# Fitting a nanobody to the loops of a bacterial pyrophosphokinase

One isoleucine on the target offers a binder two things at once: a hydrophobic side chain to lean on and a backbone to hydrogen-bond with. It belongs to 2-amino-4-hydroxy-6-hydroxymethyldihydropteridine pyrophosphokinase, a bacterial enzyme of folate synthesis. Our binder is a 116-residue nanobody. All structures and binding effects here are computed estimates that experiments would have to confirm.

Target sequence: MEVFEAILALGANLGNPEDTFKKALKFIERDIGEILAVSRYYITAPLNPPDIKEQNDFLNAALSCRTSLPPKKLLTTVLDIEEKLGRKREESVKWGPRVIDIDIISIDNLIINEPGLSVPHPELHHRDFVLVPLKEIKPDFIHPELGLTVDEMLDALNKQGSQLFVKKSLSR

Starting nanobody: QVQLQESGGGLVQPGGSLRLSCAASGDISRFRIEGWYRQSPGKQRELVATINIVGIPSHVYSVKGRFTISRENAKNAWYLQMNSLKPEDTGVYYCHARDVSLVESWGQGTQVTVSS

In silico complex, binder last:
Amino acid sequence: MEVFEAILALGANLGNPEDTFKKALKFIERDIGEILAVSRYYITAPLNPPDIKEQNDFLNAALSCRTSLPPKKLLTTVLDIEEKLGRKREESVKWGPRVIDIDIISIDNLIINEPGLSVPHPELHHRDFVLVPLKEIKPDFIHPELGLTVDEMLDALNKQGSQLFVKKSLSR
Amino acid sequence: QVQLQESGGGLVQPGGSLRLSCAASGDISRFRIEGWYRQSPGKQRELVATINIVGIPSHVYSVKGRFTISRENAKNAWYLQMNSLKPEDTGVYYCHARDVSLVESWGQGTQVTVSS
Repeated sequence: MEVFEAILALGANLGNPEDTFKKALKFIERDIGEILAVSRYYITAPLNPPDIKEQNDFLNAALSCRTSLPPKKLLTTVLDIEEKLGRKREESVKWGPRVIDIDIISIDNLIINEPGLSVPHPELHHRDFVLVPLKEIKPDFIHPELGLTVDEMLDALNKQGSQLFVKKSLSR
Repeated sequence: QVQLQESGGGLVQPGGSLRLSCAASGDISRFRIEGWYRQSPGKQRELVATINIVGIPSHVYSVKGRFTISRENAKNAWYLQMNSLKPEDTGVYYCHARDVSLVESWGQGTQVTVSS
């Protein structure tokens, strides 16, 4: 049975995101595998709103775990966890927005380009709210296609004048 | 700009092996990443494997365990050992490199045909 190290990114801005992350970590350890590291939680700016600032800031984190799930099963398990967490918010009977996003960032040094599954995550190098927590848990990460370190990807964002979202970290 | 030339392609039966070589006209120690891509008939070029500046390989999942990328800095070359070849591995294989200044170089391609 083959074992992988998977890196997942967490994002949430509804309800109590810290409680949401605690629940997500329990599901991940139960259904995916042993968690090896979890980053600090970072407060990040929302992508919208355009005219009124009614949205809460996001909480973002990254984690690594050891899993024996094959990549496609890992994806379906992640989606199942998101659904379990997103379907019960506020006890509303109406279908609501997702409470949490869980993204597969990497699986060892694998490259996967299949319908519905791209590894490394295709937006990894564009998202400071992924790169900042990733650097914390895997400082020696090198993008398997681009050949760039986390710092080099962050520097590219700064040089491009791209919007940056990370404000600060919680904890310690 | 560094010139790249592939060799080692050919016709092979299913289950067979081939070793592709990419020779560079200059010093590859300044490459950030070296790689192999392939293009099957009627499809877009796809990444097969890379090896980064510190020597860590990455492979596309469909070839994991069958293909191995490696590098010889002293010979300014990198390789793709292809074992347990299948008909779906048929295509034109291109070597590729990105240097520390992010300049990309491509080879002209070598045909690999896996057929009975």

Numbering is sequential along each chain and follows no antibody scheme.

That isoleucine, target Ile111, touches nanobody Leu47 and Val60 and forms backbone hydrogen bonds with His59 and Tyr61. Nearby, the target loop from Ile142 to Thr149 meets all three of the nanobody's binding loops, the CDRs.

## CDR1 and CDR2 along the target loop

Nanobody Asn52, in CDR2, rests against target Ile142, so what does an aromatic ring do there, in N52Y? Predicted affinity is much lower than for the starting design. The variant has no reliably modelled pose, so we can only suspect that tyrosine is too bulky.

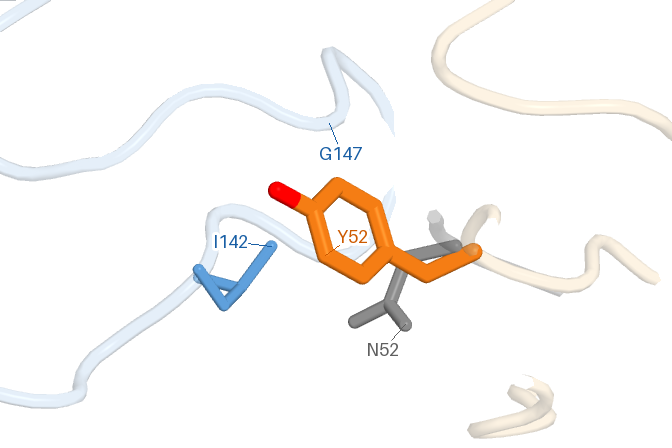
N52Y is shown with the old side chain in gray, the new one in orange, and target Ile142 and Gly147 in blue. These views use one predicted model apiece and draw its polar contacts as dashes; the text goes by what most predictions agree on, which may be fewer bonds.

Does it matter which positive residue CDR1 carries, as in R32K? The change is predicted to be tolerated, with no clear gain, so arginine stays. Arg32 forms a salt bridge with target Glu152, hydrogen-bonds to the Gly147 backbone and lies against Gly147 and Leu148. Lysine keeps only the salt bridge, suggesting that charge is the main contribution.

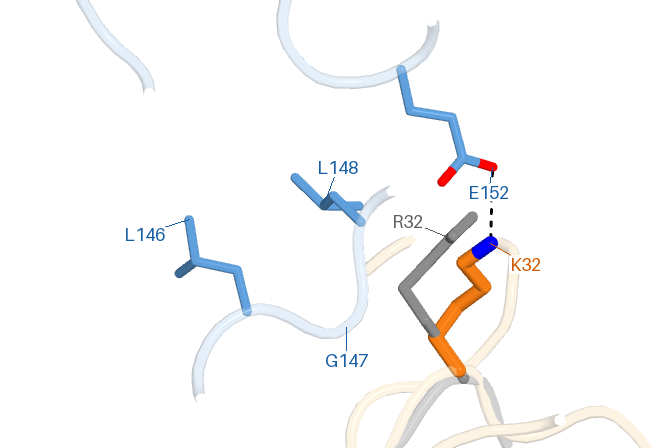
R32K appears beside target Gly147, Leu148 and Glu152.

What if N52I sets one isoleucine against another? This variant is expected to be a far weaker binder. No dependable pose shows what becomes of the contact with target Ile142. Isoleucine branches close to the backbone and lacks asparagine's polar amide, and either difference might disturb CDR2.

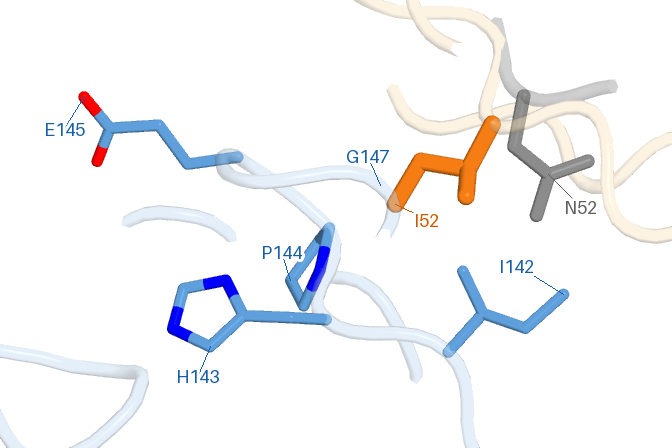
N52I is laid onto the earlier pose near target Ile142, His143 and Pro144.

How does a flexible, charged side chain fare, in N52K? It is predicted to be severely damaging. Again the nanobody cannot be placed with confidence. Plausibly, a long side chain ending in a charge is hard to accommodate beside the target's hydrophobic Ile142.

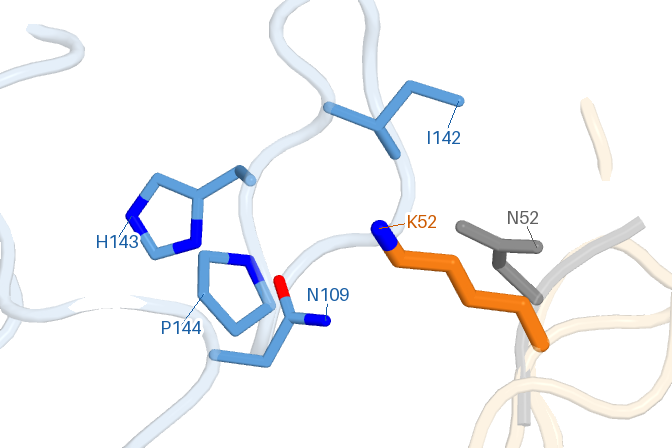
N52K is drawn with target Asn109, Ile142, His143 and Pro144.

And N52L, which roughly preserves asparagine's shape? It gives a poorer predicted binder, though the drop is smaller, and Asn52 stays. Leucine still touches target Ile142, and CDR3 gains contacts with target Leu146 and Leu148. However, nanobody His59 loses its backbone bond to Ile111, while Arg32 and Ser58 lose contact with target Leu148 and Pro144, respectively. Both shape and polarity seem to matter at position 52.

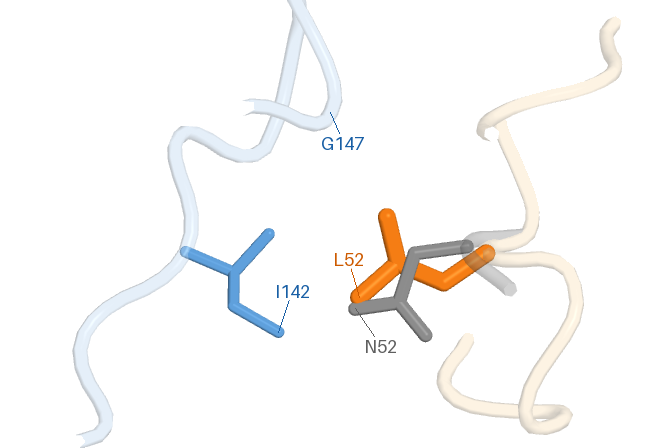
N52L is shown near target Ile142 and Gly147.

## CDR2 around target Asn109 and Pro144

Is there room for arginine further along CDR2, in S58R? Predicted affinity is far lower. Serine hydrogen-bonds to the backbone of target Asn109 and nestles against that residue and Pro144, whereas the arginine variant finds no convincing pose. The space is probably too tight.

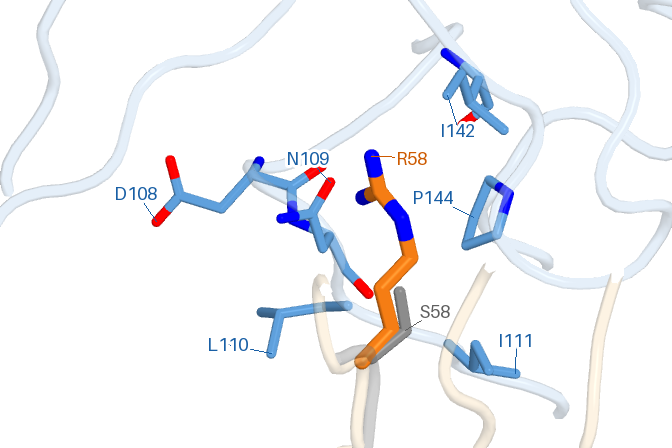
S58R is overlaid on the earlier pose among target Asn109, Ile111 and Pro144.

What happens when three polar CDR2 residues turn hydrophobic, in T50L+N52L+S58V? The result is a much poorer predicted binder. Leu52 and Val58 add contacts, but the hydrogen bonds from Thr50 and Ser58 to the target backbone at Pro144 and Asn109 disappear, and Leu50 only grazes the loop. Nanobody Arg32 and Leu47 also lose contacts. Leaving backbone groups without partners may be costly, although this trial cannot divide the blame.

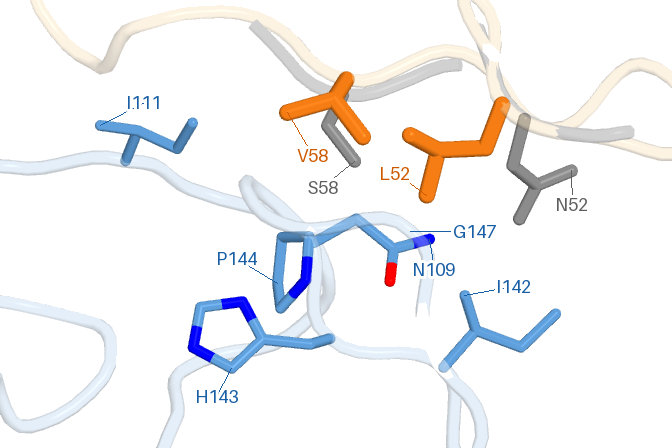
S58V and N52L appear with target Asn109, Ile111, Ile142 and Pro144.

What about I56T, at the edge of the interface? Predicted affinity is higher, and this design becomes the current lead. Both isoleucine and threonine merely brush target Asn109, so the contacts do not explain the gain. A smaller, polar residue may simply suit this peripheral spot.

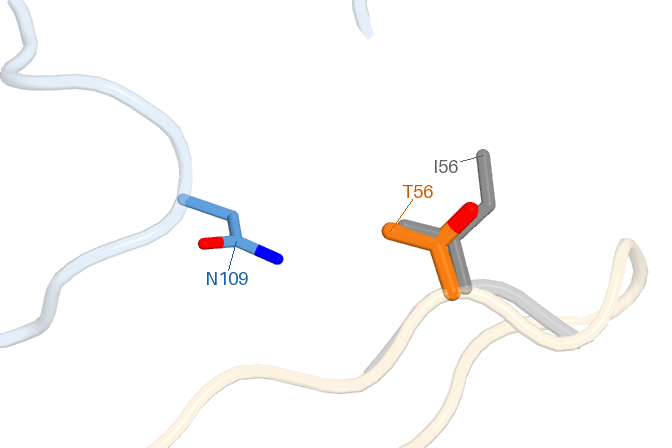
I56T is shown next to target Asn109.

## The surface from target Ile142 to Glu152

How does the current lead respond to another positive charge in CDR1, I33K? The variant is expected to be a much weaker binder. Ile33 lies across target Glu145, Leu146 and Gly147, and with lysine no trustworthy pose emerges. Despite the nearby glutamate, the position seems to need nonpolar packing: an acidic neighbor does not guarantee a salt bridge.

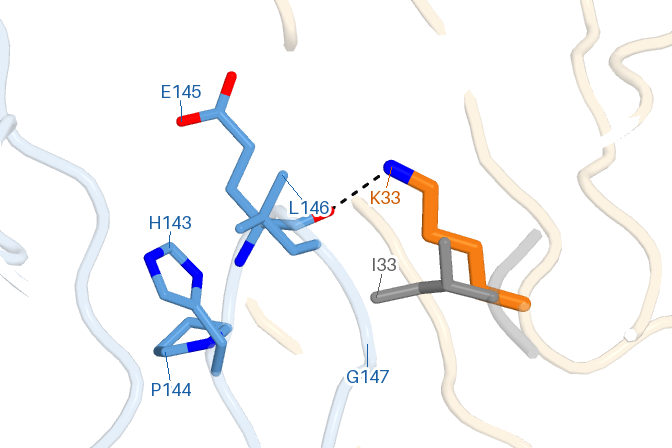
I33K is drawn against the target loop from His143 to Gly147.

What does a larger, aromatic side chain do in CDR2, with I53F? The change is predicted to be advantageous and joins I56T in the current lead. Ile53 has no consistent contact with the target, whereas phenylalanine reaches Ile142, probably covering more of its hydrophobic surface. Nanobody Arg98 also gains a hydrogen bond to the backbone of target Glu145.

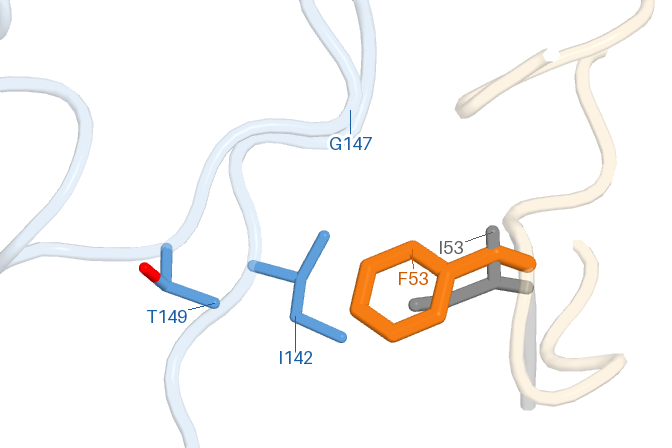
I53F appears with target Ile142, Gly147 and Thr149.

Where do three conservative changes in CDR1 and CDR3, I33L+V100I+E104D, take us? They give a better predicted binder, and all three are carried forward. Leu33 keeps contact with target Glu145 and Gly147 but gives up Pro144 and Leu146. Position 100 still only skims target Leu148 and Glu152, and position 104 has no lasting contact. Nanobody Leu102 newly meets target Leu146, which may help, but no single change can take the credit.

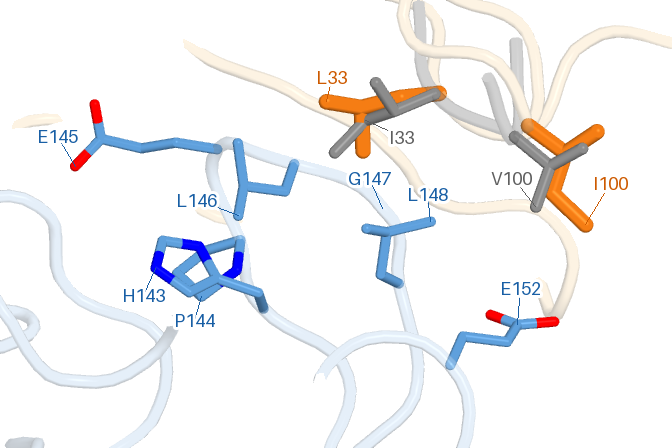
I33L and V100I are shown with target Glu145, Gly147, Leu148 and Glu152.

What comes of reversing a CDR1 charge while moving bulk within CDR2, in R32E+N52W+F53L? The combination is predicted to be highly damaging. In the current lead, Arg32 pairs with target Glu152 while Asn52 and Phe53 touch Ile142; the variant has no credible pose. Charge repulsion, crowding at position 52 and loss of the ring at 53 could all contribute.

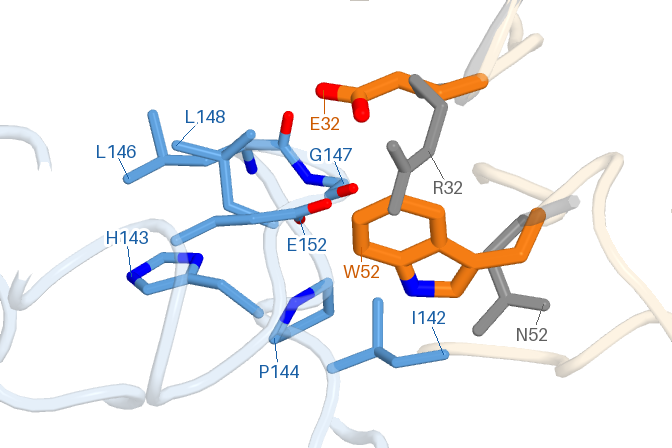
R32E and N52W are laid onto the earlier pose near target Ile142, Gly147 and Glu152.

## CDR3 and the CDR2 flank

Does moving a side-chain branch in CDR3 matter, as in I100L? Predicted affinity is about the same, so Ile100 stays. Leucine sits more closely against target Glu152, nanobody Arg32 regains its hydrogen bond to Gly147, and Leu33 reaches target Pro144. Extra contacts need not make a better design.

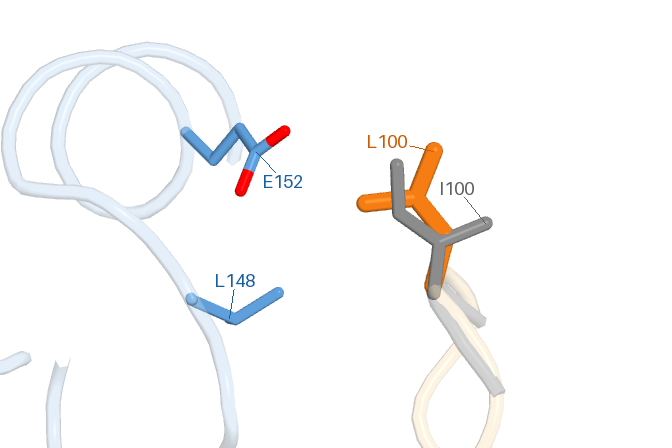
I100L is drawn beside target Leu148 and Glu152.

What if S58G removes a CDR2 side chain altogether? It is predicted to be tolerated, with no real advantage, and the current lead keeps serine. The side-chain hydrogen bond to target Asn109 goes, and contact with Asn109 and Ile111 becomes faint. Possibly in compensation, nanobody His59 bonds to the Asn109 backbone, while Phe53 and Ile100 gain contacts with target Thr149 and Glu152. Taken with S58R, this suggests that small size matters more than the hydroxyl.

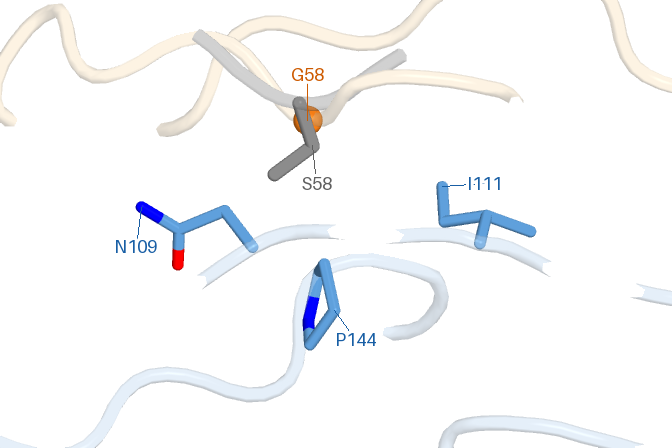
S58G appears with target Asn109, Ile111 and Pro144.

Can tryptophan stand in for arginine in CDR3, with R98W? The variant is a far poorer predicted binder. Arg98 hydrogen-bonds to the backbone of target Glu145 and leans on Leu146. With tryptophan, the nanobody is modelled in a different pose, where Trp98 bonds to the backbone of target Ser39 and touches Ser39, Arg40 and Tyr41. Arginine probably helps anchor the original arrangement.

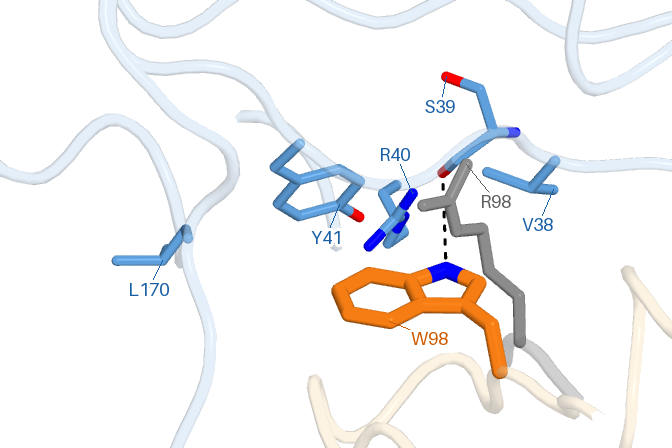
R98W is shown near target Ser39, Arg40 and Tyr41, with the old binder laid onto the new pose.

## The whole interface

The best design carries I33L+I53F+I56T+V100I+E104D. It is expected to be a much stronger binder than the starting nanobody, and its interface is modelled with confidence.

Final nanobody: QVQLQESGGGLVQPGGSLRLSCAASGDISRFRLEGWYRQSPGKQRELVATINFVGTPSHVYSVKGRFTISRENAKNAWYLQMNSLKPEDTGVYYCHARDISLVDSWGQGTQVTVSS

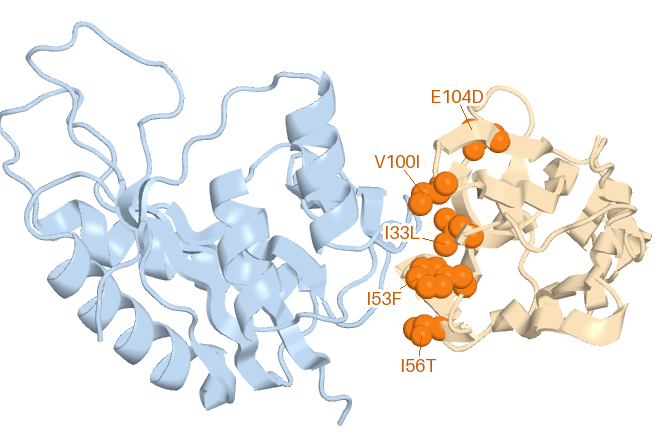
The final complex shows the target in pale blue, the nanobody in pale orange and the changed side chains as orange spheres.

So what does this target want? Around target Ile111, the modelled interface rests on nanobody Leu47, His59, Val60 and Tyr61, with Lys64 pairing with target Glu2, although no trial probes these positions.

Along the target loop, the predictions favor a nanobody with a positive charge at 32, an aliphatic residue at 33, asparagine at 52 and phenylalanine at 53 to cover target Ile142. They also favor threonine at 56, a small residue at 58 and arginine at 98. Thr50 is worth keeping for its bond to the target backbone, though it is changed only in combination.

The predictions argue against replacing Asn52, putting lysine at 33, crowding 58, placing tryptophan at 98, or making the polar face of CDR2 uniformly hydrophobic.